# Shaping a minibinder against UPF0311 protein AQPW35_19540

The starting design is a helical minibinder of 89 residues that finds no reliable placement on its target, UPF0311 protein AQPW35_19540 from Pseudomonadota. All structures and binding outcomes here come from prediction, not experiment.

Target sequence: MTDLPDPSIPGLQHAFDIHAEVNAPLTSGPGTNGERKHIVITGGWLRGPLLNGRILPGGSDWLWQRPDGTAEINAHYTVQLDDGTPVYLRNLGLRHAEPAVLARLLAREPVHPSEYYFRTAPVFDAPDGPHAWLRNRCFVGSARPGPGHVRIAVYLVT

Starting design: GEPKSLMKIVKVIFKAAKKLLKNADEGTLDDLRELLSIVKQLYRQVKRKERRNDDDDDEEEREIRKKLMKLLRKLIRLLEKVIEDNDDD

Co-folded model of the target and the binder:
């Protein structure tokens, strides 16, 4: 009888920032379809209007560097929220930049975020209770690398 | 064209390499290995393009690409030597 409505138009609401402290990558060298890099996550924090806490040591990013200049981010770590609740975080994403931009980042030269693509889609495994809403929402992250850390602005998809 | 753009990229990479060596810190050897990986990736891109490009390129572009390949090979050898000379482990 009537047409079904179109899907709603999603929005973005800033949820929190992540400051993830990291070691230099341990690299495997070139393989068949790219290069594996292991980046230990040593600590850090989350701060923002929707979630606040610290990053526990013991997590890592098992990054896969494709031959085309794209890195697949595959980071797993636990955050402990200010109320003591542990929440598991899987942060998958893509980083793409031209070789000259990557070289400038390594040399700690200024690089504007518009010169690279660094986006993630974090997924949370929160326990029952006041943080359970994390389990049934989508998030996107906009990441900026820095010396010894990665900063990620996380947005709730509305 | 593309070969001129790639030459600019290689010049930036040379500058970054010099800066990394001048401002060494605890992670310098790992950073040099990462830069070598970047340079090798660029070399593979240029080499792959050279094999496919033929009659459509003008002579100036072909000569720039030849110089670019030679420069990239030299940069790779330099980085490998510096890494080897500083690898005590």
């Amino acid at each position: 009888m009537t047409d079904l409505p179109d899907p709603s138009i999603p929005g973005l609401q800033h949820a929190f920032d992540i400051h993830a402290e990291v070691n230099a990558p341990l690299t495997s060298g070139p393989g068949t379809n790219g290069e594996r890099k292991h980046i230990v996550i040593t600590g850090g924090w989350l701060r923002g209007p929707l979630l606040n806490g610290r990053i526990l040591p013991g997590g890592s990013d098992w990054l896969w560097q494709r031959p085309d200049g794209t890195a697949e981010i595959n980071a797993h770590y636990t955050v402990q929220l200010d109320d003591g609740t542990p929440v598991y975080l899987r942060n998958l994403g893509l980083r793409h930049a031209e070789p000259a931009v990557l070289a400038r980042l390594l040399a700690r030269e200024p690089v504007h975020p518009s010169e690279y693509y660094f986006r993630t889609a974090p997924v949370f495994d929160a326990p029952d209770g006041p943080h359970a809403w994390l389990r049934n929402r989508c998030f996107v992250g906009s990441a900026r690398p820095g010396p010894g850390h990665v900063r990620i602005a996380v947005y709730l998809v509305t | 064209g593309e070969p001129k753009s790639l030459m600019k990229i290689v010049k930036v990479i040379f500058k970054a390499a010099k800066k990394l060596l001048k401002n060494a810190d605890e992670g310098t050897l790992d950073d040099l290995r990462e830069l070598l990986s970047i340079v090798k990736q660029l070399y593979r891109q240029v080499k792959r393009k050279e094999r496919r490009n033929d009659d459509d390129d003008d002579e100036e572009e072909r000569e720039i690409r030849k110089k670019l390949m030679k420069l990239l090979r030299k940069l790779i050898r330099l980085l490998e030597k510096v890494i080897e000379d500083n690898d005590d482990d």

Each candidate is built from, and compared with, the parent, meaning the best design so far. Substitutions always refer to the binder.

## Candidate 1

Problem: V12Y puts a large aromatic ring in helix 1, where Val12 has no established target contacts. What is the predicted effect?

Solution: It is negative, and Val12 stays. Neither design docks convincingly, so contacts cannot explain the loss.

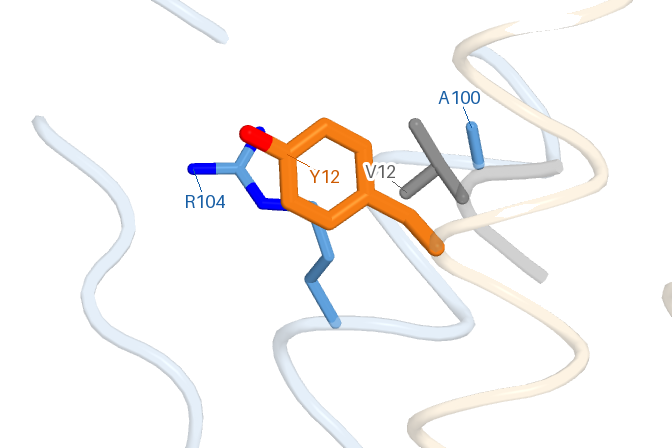
V12Y is shown with the old side chain gray, the new one orange, and target Ala100 and Arg104 blue. Here and below, any dashes link polar atoms that lie close in one sampled model; only those that persist from model to model count as bonds in the text.

## Candidate 2

Problem: I9T and K19R alter helix 1, where neither Ile9 nor Lys19 has a defined partner. How does the pair fare?

Solution: It brings a predicted gain and becomes the parent. The binder now docks, with Thr9 against target Ala100, and Arg19 touching target Ala107 and forming a salt bridge with Glu109. Arginine's broad charged group may help anchor the helix, but neither substitution is tested alone.

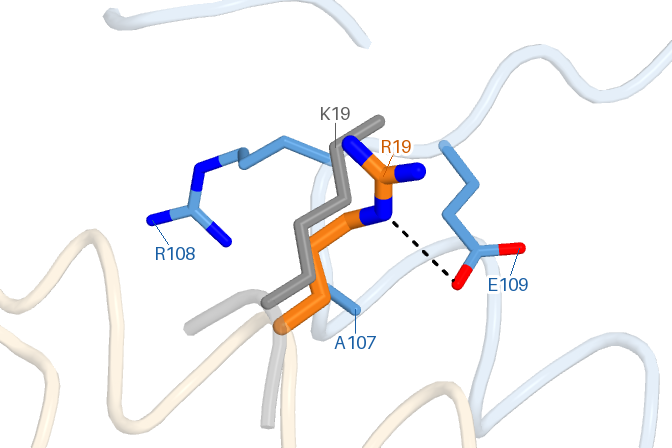
K19R is shown with target Ala107, Arg108 and Glu109.

## Candidate 3

Problem: L42Y replaces a helix 2 leucine that rests on target Pro99. Is tyrosine expected to help or hurt?

Solution: It is expected to help, and is carried forward. Tyr42 keeps the Pro99 contact, while binder Leu20 gains one with target Leu106. Aromatic rings often stack well on proline, which may improve the fit.

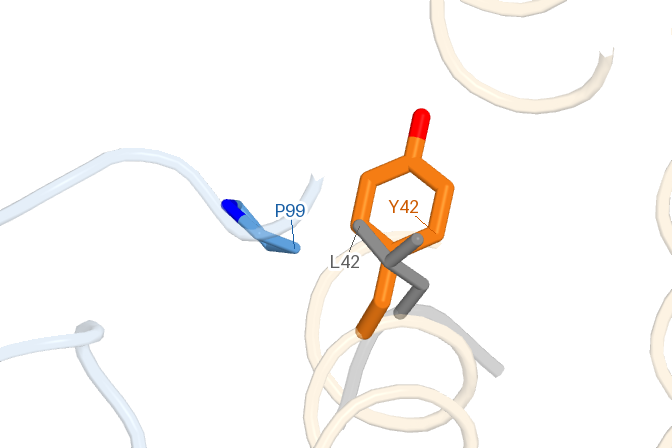
L42Y is shown with target Pro99, the old binder laid onto the new pose.

## Candidate 4

Problem: I13M, L20I and V82F come together. In helix 1, Ile13 grazes target Pro99, Ala100 and Ala103, and Leu20 meets target Leu106 and Ala107. Val82, in helix 3, has no consistent target contact. Which way does predicted affinity move?

Solution: It is higher, and all three are kept. Met13 settles against target Pro99, Ile20 retains the leucine's partners, and Phe82 has none, while binder Gln45 loses a hydrogen bond to the backbone of target Pro67. Better helix 1 packing is plausible, though the contributions cannot be separated.

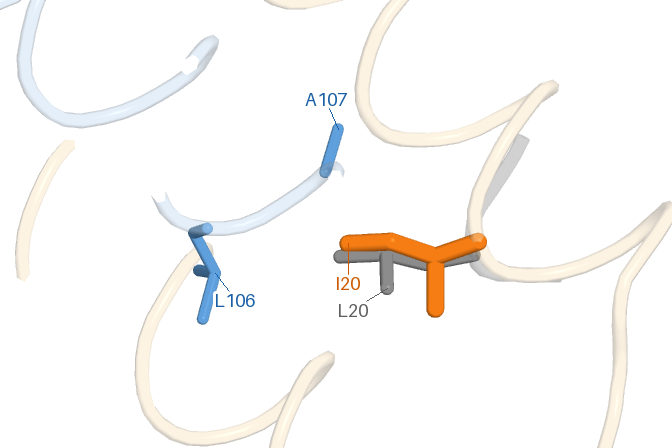
L20I is shown with target Leu106 and Ala107.

## Candidate 5

Problem: A16M, E34M and I38M all introduce methionine. Ala16 in helix 1 touches target Ala103. In helix 2, Glu34 forms a salt bridge with target Lys37 and touches Leu106, while Ile38 meets target Pro99 and Leu102. What follows?

Solution: A large predicted loss follows, and the parent stays. The binder no longer docks reliably. Crowding at position 16 and removal of Glu34's charge are possible causes.

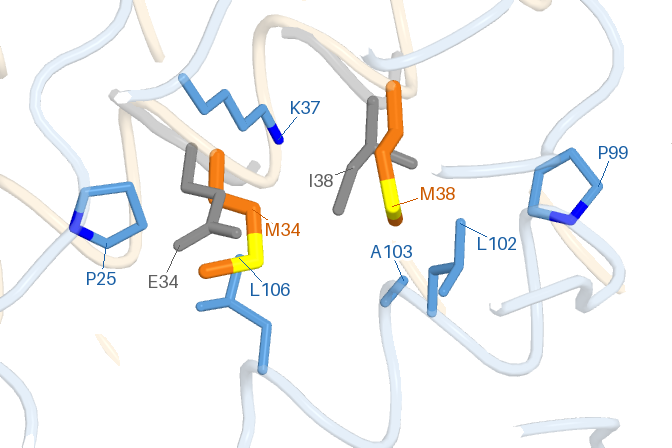
E34M and I38M, laid onto the parent's pose, are shown with target Lys37, Pro99, Leu102 and Leu106.

## Candidate 6

Problem: T9S, S37Y and Q41N are combined. Thr9 touches target Ala100; in helix 2, Ser37 hydrogen-bonds to target Glu35 and Gln41 lies against target Pro67. How does this compare?

Solution: It scores below the parent and is dropped. Ser9 only brushes Ala100, Asn41 keeps Pro67, and Tyr37 trades the hydrogen bond for contact with target Pro30. Binder Asp30 also leaves target Ala24. The missing hydrogen bond may contribute.

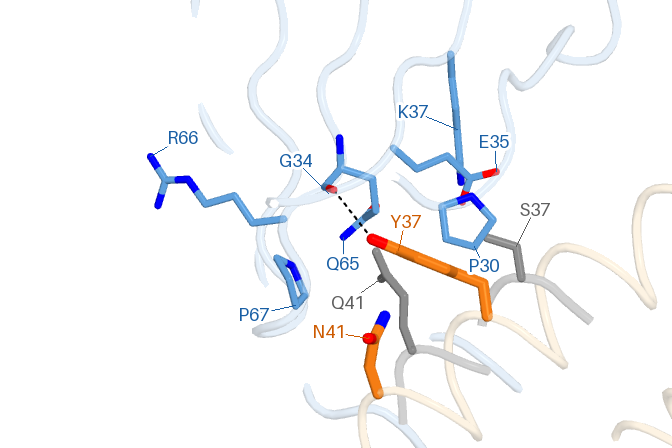
S37Y and Q41N are shown with target Pro30, Glu35 and Pro67.

## Candidate 7

Problem: V12T swaps a methyl for a hydroxyl where Val12 now meets target Ala100 and Arg104. What happens to predicted affinity?

Solution: It is essentially unchanged, and the parent keeps valine. Threonine holds the same contacts, probably because its branched shape is so similar.

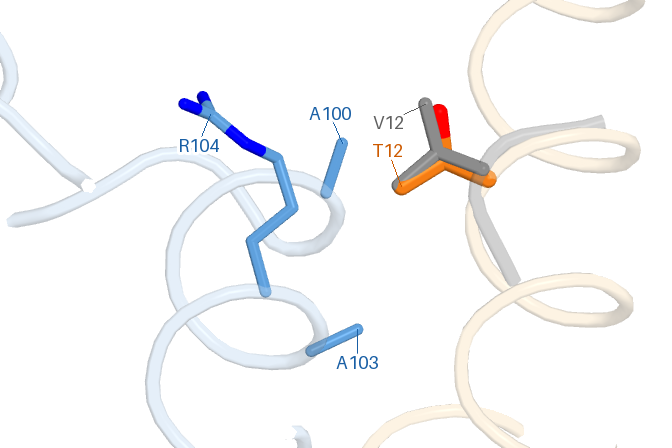
V12T is shown with target Ala100, Ala103 and Arg104.

## Candidate 8

Problem: I20F places an aromatic ring where Ile20 touches target Leu106 and Ala107. What is the predicted effect?

Solution: It is strongly negative, so Ile20 remains. The binder's placement becomes uncertain. Leucine and isoleucine both fit here, suggesting that the ring is too bulky.

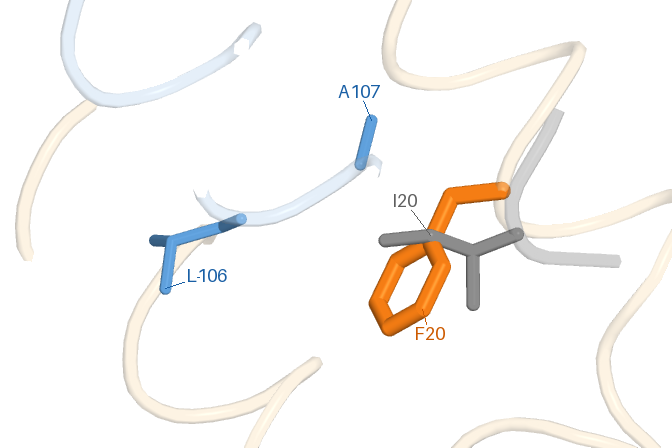
I20F is shown with target Leu106 and Ala107.

## Candidate 9

Problem: I38L moves the branch point of a side chain lying against target Pro99 and Leu102. How does it fare?

Solution: It scores above the parent and replaces it. Leu38 keeps both contacts and also reaches target Ala103. Elsewhere, binder Met13 loosens from target Pro99, and binder Ile20 and Asp31 lose contact with target Leu106. Leucine's shape probably suits this nonpolar patch well enough to outweigh those changes.

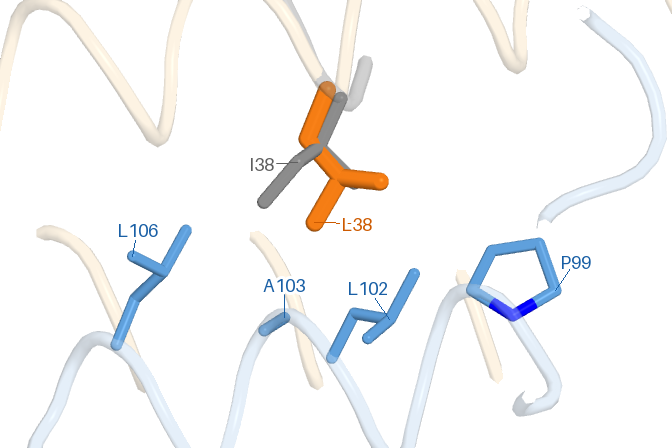
I38L is shown with target Pro99, Leu102, Ala103 and Leu106.

## Candidate 10

Problem: M13L, A16M and Q41K arrive together. Met13 now skims target Pro99 and Ala103, Ala16 sits against that same alanine, and Gln41 grazes target Gln65 and Arg66. Is the set expected to help or hurt?

Solution: It is expected to hurt badly and is discarded. No dependable binding arrangement remains. Candidate 5 also carries A16M, making crowding at position 16 a suspect, though an unproven one.

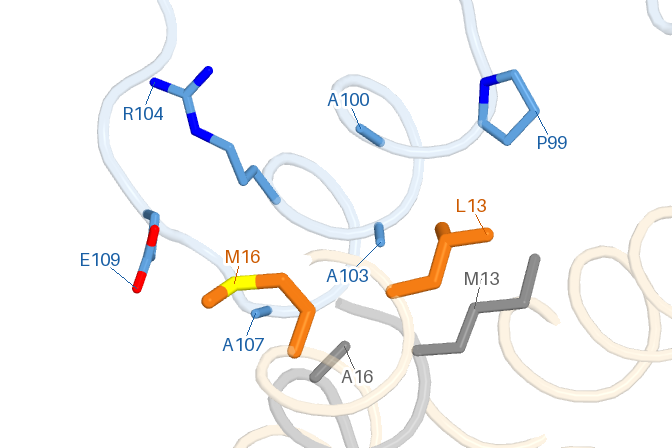
A16M and M13L are shown with target Pro99, Ala100, Ala103 and Ala107.

## Candidate 11

Problem: L35Y changes a helix 2 leucine in contact with target Ala103 and Leu106. Where does predicted affinity go?

Solution: It is far lower, and Leu35 stays. The binder loses its defined position, perhaps because this nonpolar spot cannot accommodate a large ring with a hydroxyl.

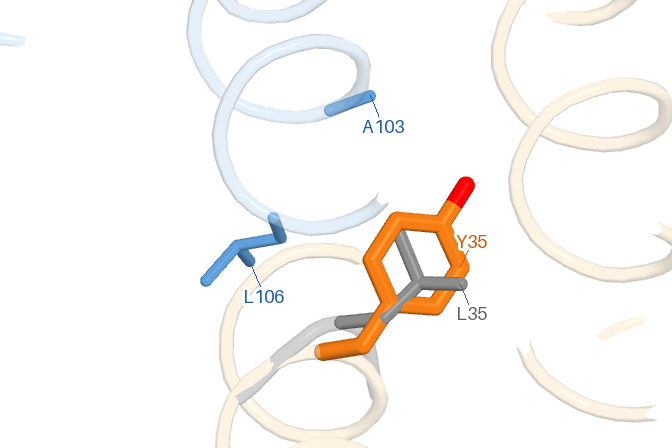
L35Y is shown with target Ala103 and Leu106.

## Candidate 12

Problem: A16G, E34D and L38M are combined. Ala16 touches target Ala103, Glu34 now meets target Pro25 and Leu106, and Leu38 covers target Pro99, Leu102 and Ala103. What results?

Solution: The predicted loss is large, and the parent stands. Reliable docking disappears. Glycine may weaken the helix, aspartate may fall short, and methionine may fit less snugly, but none is isolated.

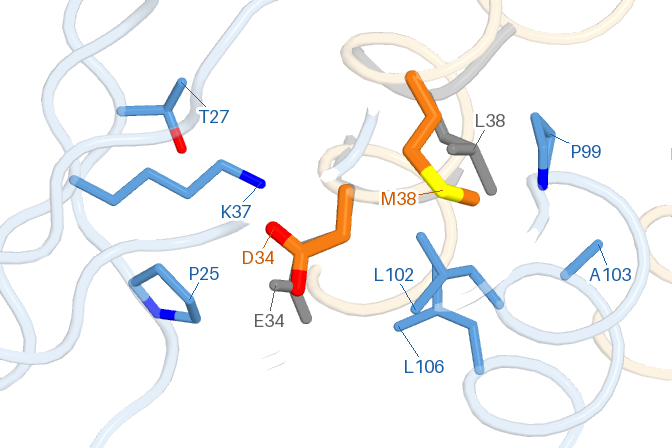
L38M and E34D are shown with target Pro25, Pro99, Leu102, Ala103 and Leu106.

## Candidate 13

Problem: S37Q lengthens the polar side chain that hydrogen-bonds to target Glu35. What is the predicted effect?

Solution: It is negative, so Ser37 is retained. Gln37 touches target Pro30 and gives up the hydrogen bond. Binder Glu34 swaps target Pro25 for a salt bridge with Lys37, binder Met13 regains target Pro99, and binder Asp30 leaves target Ala24. Together with candidate 6, this suggests that serine's size and hydrogen bond matter.

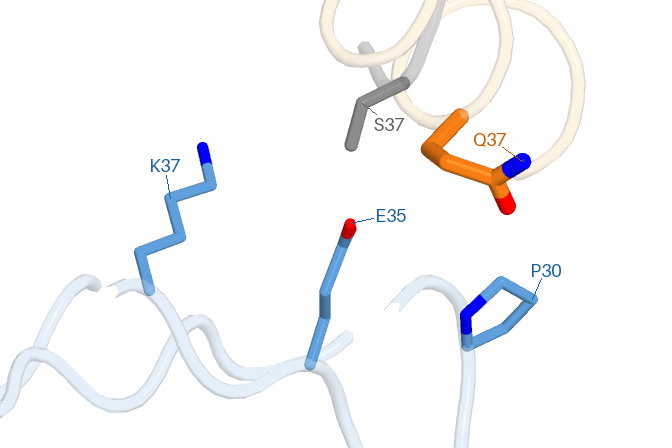
S37Q is shown with target Pro30, Glu35 and Lys37.

## Candidate 14

Problem: L35I puts an isomer in place of the leucine touching target Ala103 and Leu106. How does it compare?

Solution: It scores far below the parent and is set aside. The binder finds no convincing placement. With tyrosine also disfavored, the site seems to need leucine's particular shape as well as its nonpolar character.

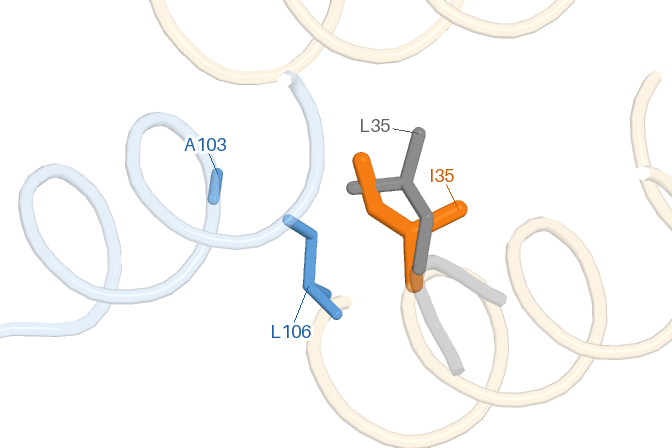
L35I is shown with target Ala103 and Leu106.

## Candidate 15

Problem: Q41S shortens a side chain in light contact with target Gln65 and Arg66. What happens?

Solution: The predicted effect is about neutral, and Gln41 stays. Ser41 just brushes target Pro67, so neither residue appears to contribute much.

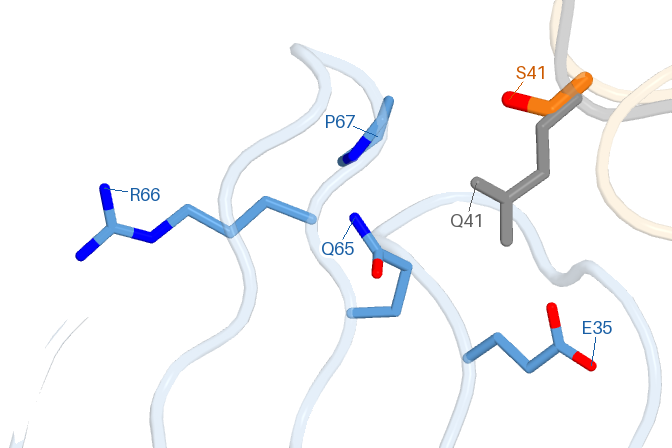
Q41S is shown with target Gln65, Arg66 and Pro67.

## Candidate 16

Problem: R19Y, D25E and D31E come together. Arg19 touches target Ala107 and Glu109 and hydrogen-bonds to the Ala107 backbone. Asp25, in a binder loop, grazes target Arg108, which forms a salt bridge with Asp31 of binder helix 2. How does predicted affinity respond?

Solution: It is much lower, and none is kept. Docking becomes unreliable. Losing arginine's hydrogen bond or lengthening the acid at position 31 could be responsible.

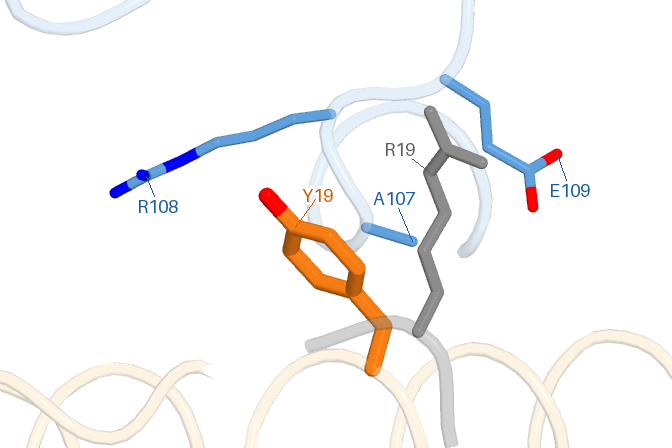
R19Y is shown with target Ala107, Arg108 and Glu109.

## Candidate 17

Problem: D30V and L38E alter helix 2, where Asp30 touches target Ala24 and Leu38 meets target Pro99, Leu102 and Ala103. Is the pair expected to help or hurt?

Solution: It is expected to hurt greatly, leaving the parent in place. Val30 keeps Ala24, but Glu38 retains only Leu102. Binder Met13 and Ile20 regain target Pro99 and Leu106, respectively. A charge on the nonpolar patch is the likelier cause, although D30V may contribute.

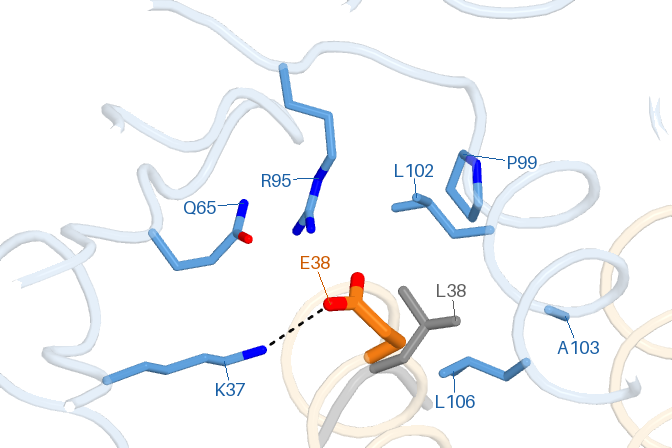
L38E is shown with target Pro99, Leu102, Ala103 and Leu106.

## What this target wants from a binder

The best design is candidate 9, which carries I9T, I13M, K19R, L20I, I38L, L42Y and V82F. It shows a large predicted gain over the start and a confidently modelled interface.

Final design: GEPKSLMKTVKVMFKAAKRILKNADEGTLDDLRELLSLVKQYYRQVKRKERRNDDDDDEEEREIRKKLMKLLRKLIRLLEKFIEDNDDD

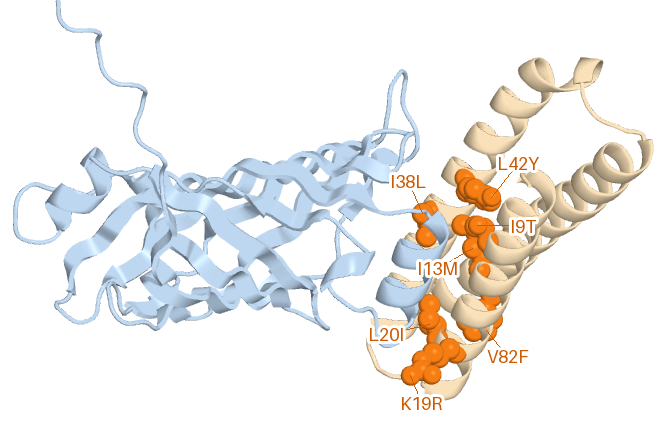
The final complex has the target pale blue, the binder pale orange, and side chains that differ from the start as orange spheres.

The predictions favor two binder helices fitted closely against the target's helical stretch from Pro99 to Ala107. The binder's nonpolar core calls for leucine at 35 and 38, tyrosine at 42, an aliphatic residue at 20 and probably alanine at 16. Thr9 and either valine or threonine at 12 cover target Ala100.

Around this core, the favored design pairs binder Arg19 with target Ala107 and Glu109, binder Asp31 with target Arg108, and binder Ser37 with target Glu35. Binder Asp30, Glu34 and Arg44 rest on target loop residues Ala24, Pro25 and Pro30, respectively, while binder position 41 accepts glutamine or serine.

The predictions disfavor phenylalanine at binder position 20, tyrosine or isoleucine at 35, and longer side chains at 37. Less certainly, since the evidence comes from combined substitutions, they also argue against resizing Ala16, replacing Arg19 with tyrosine, or placing a charge at 38.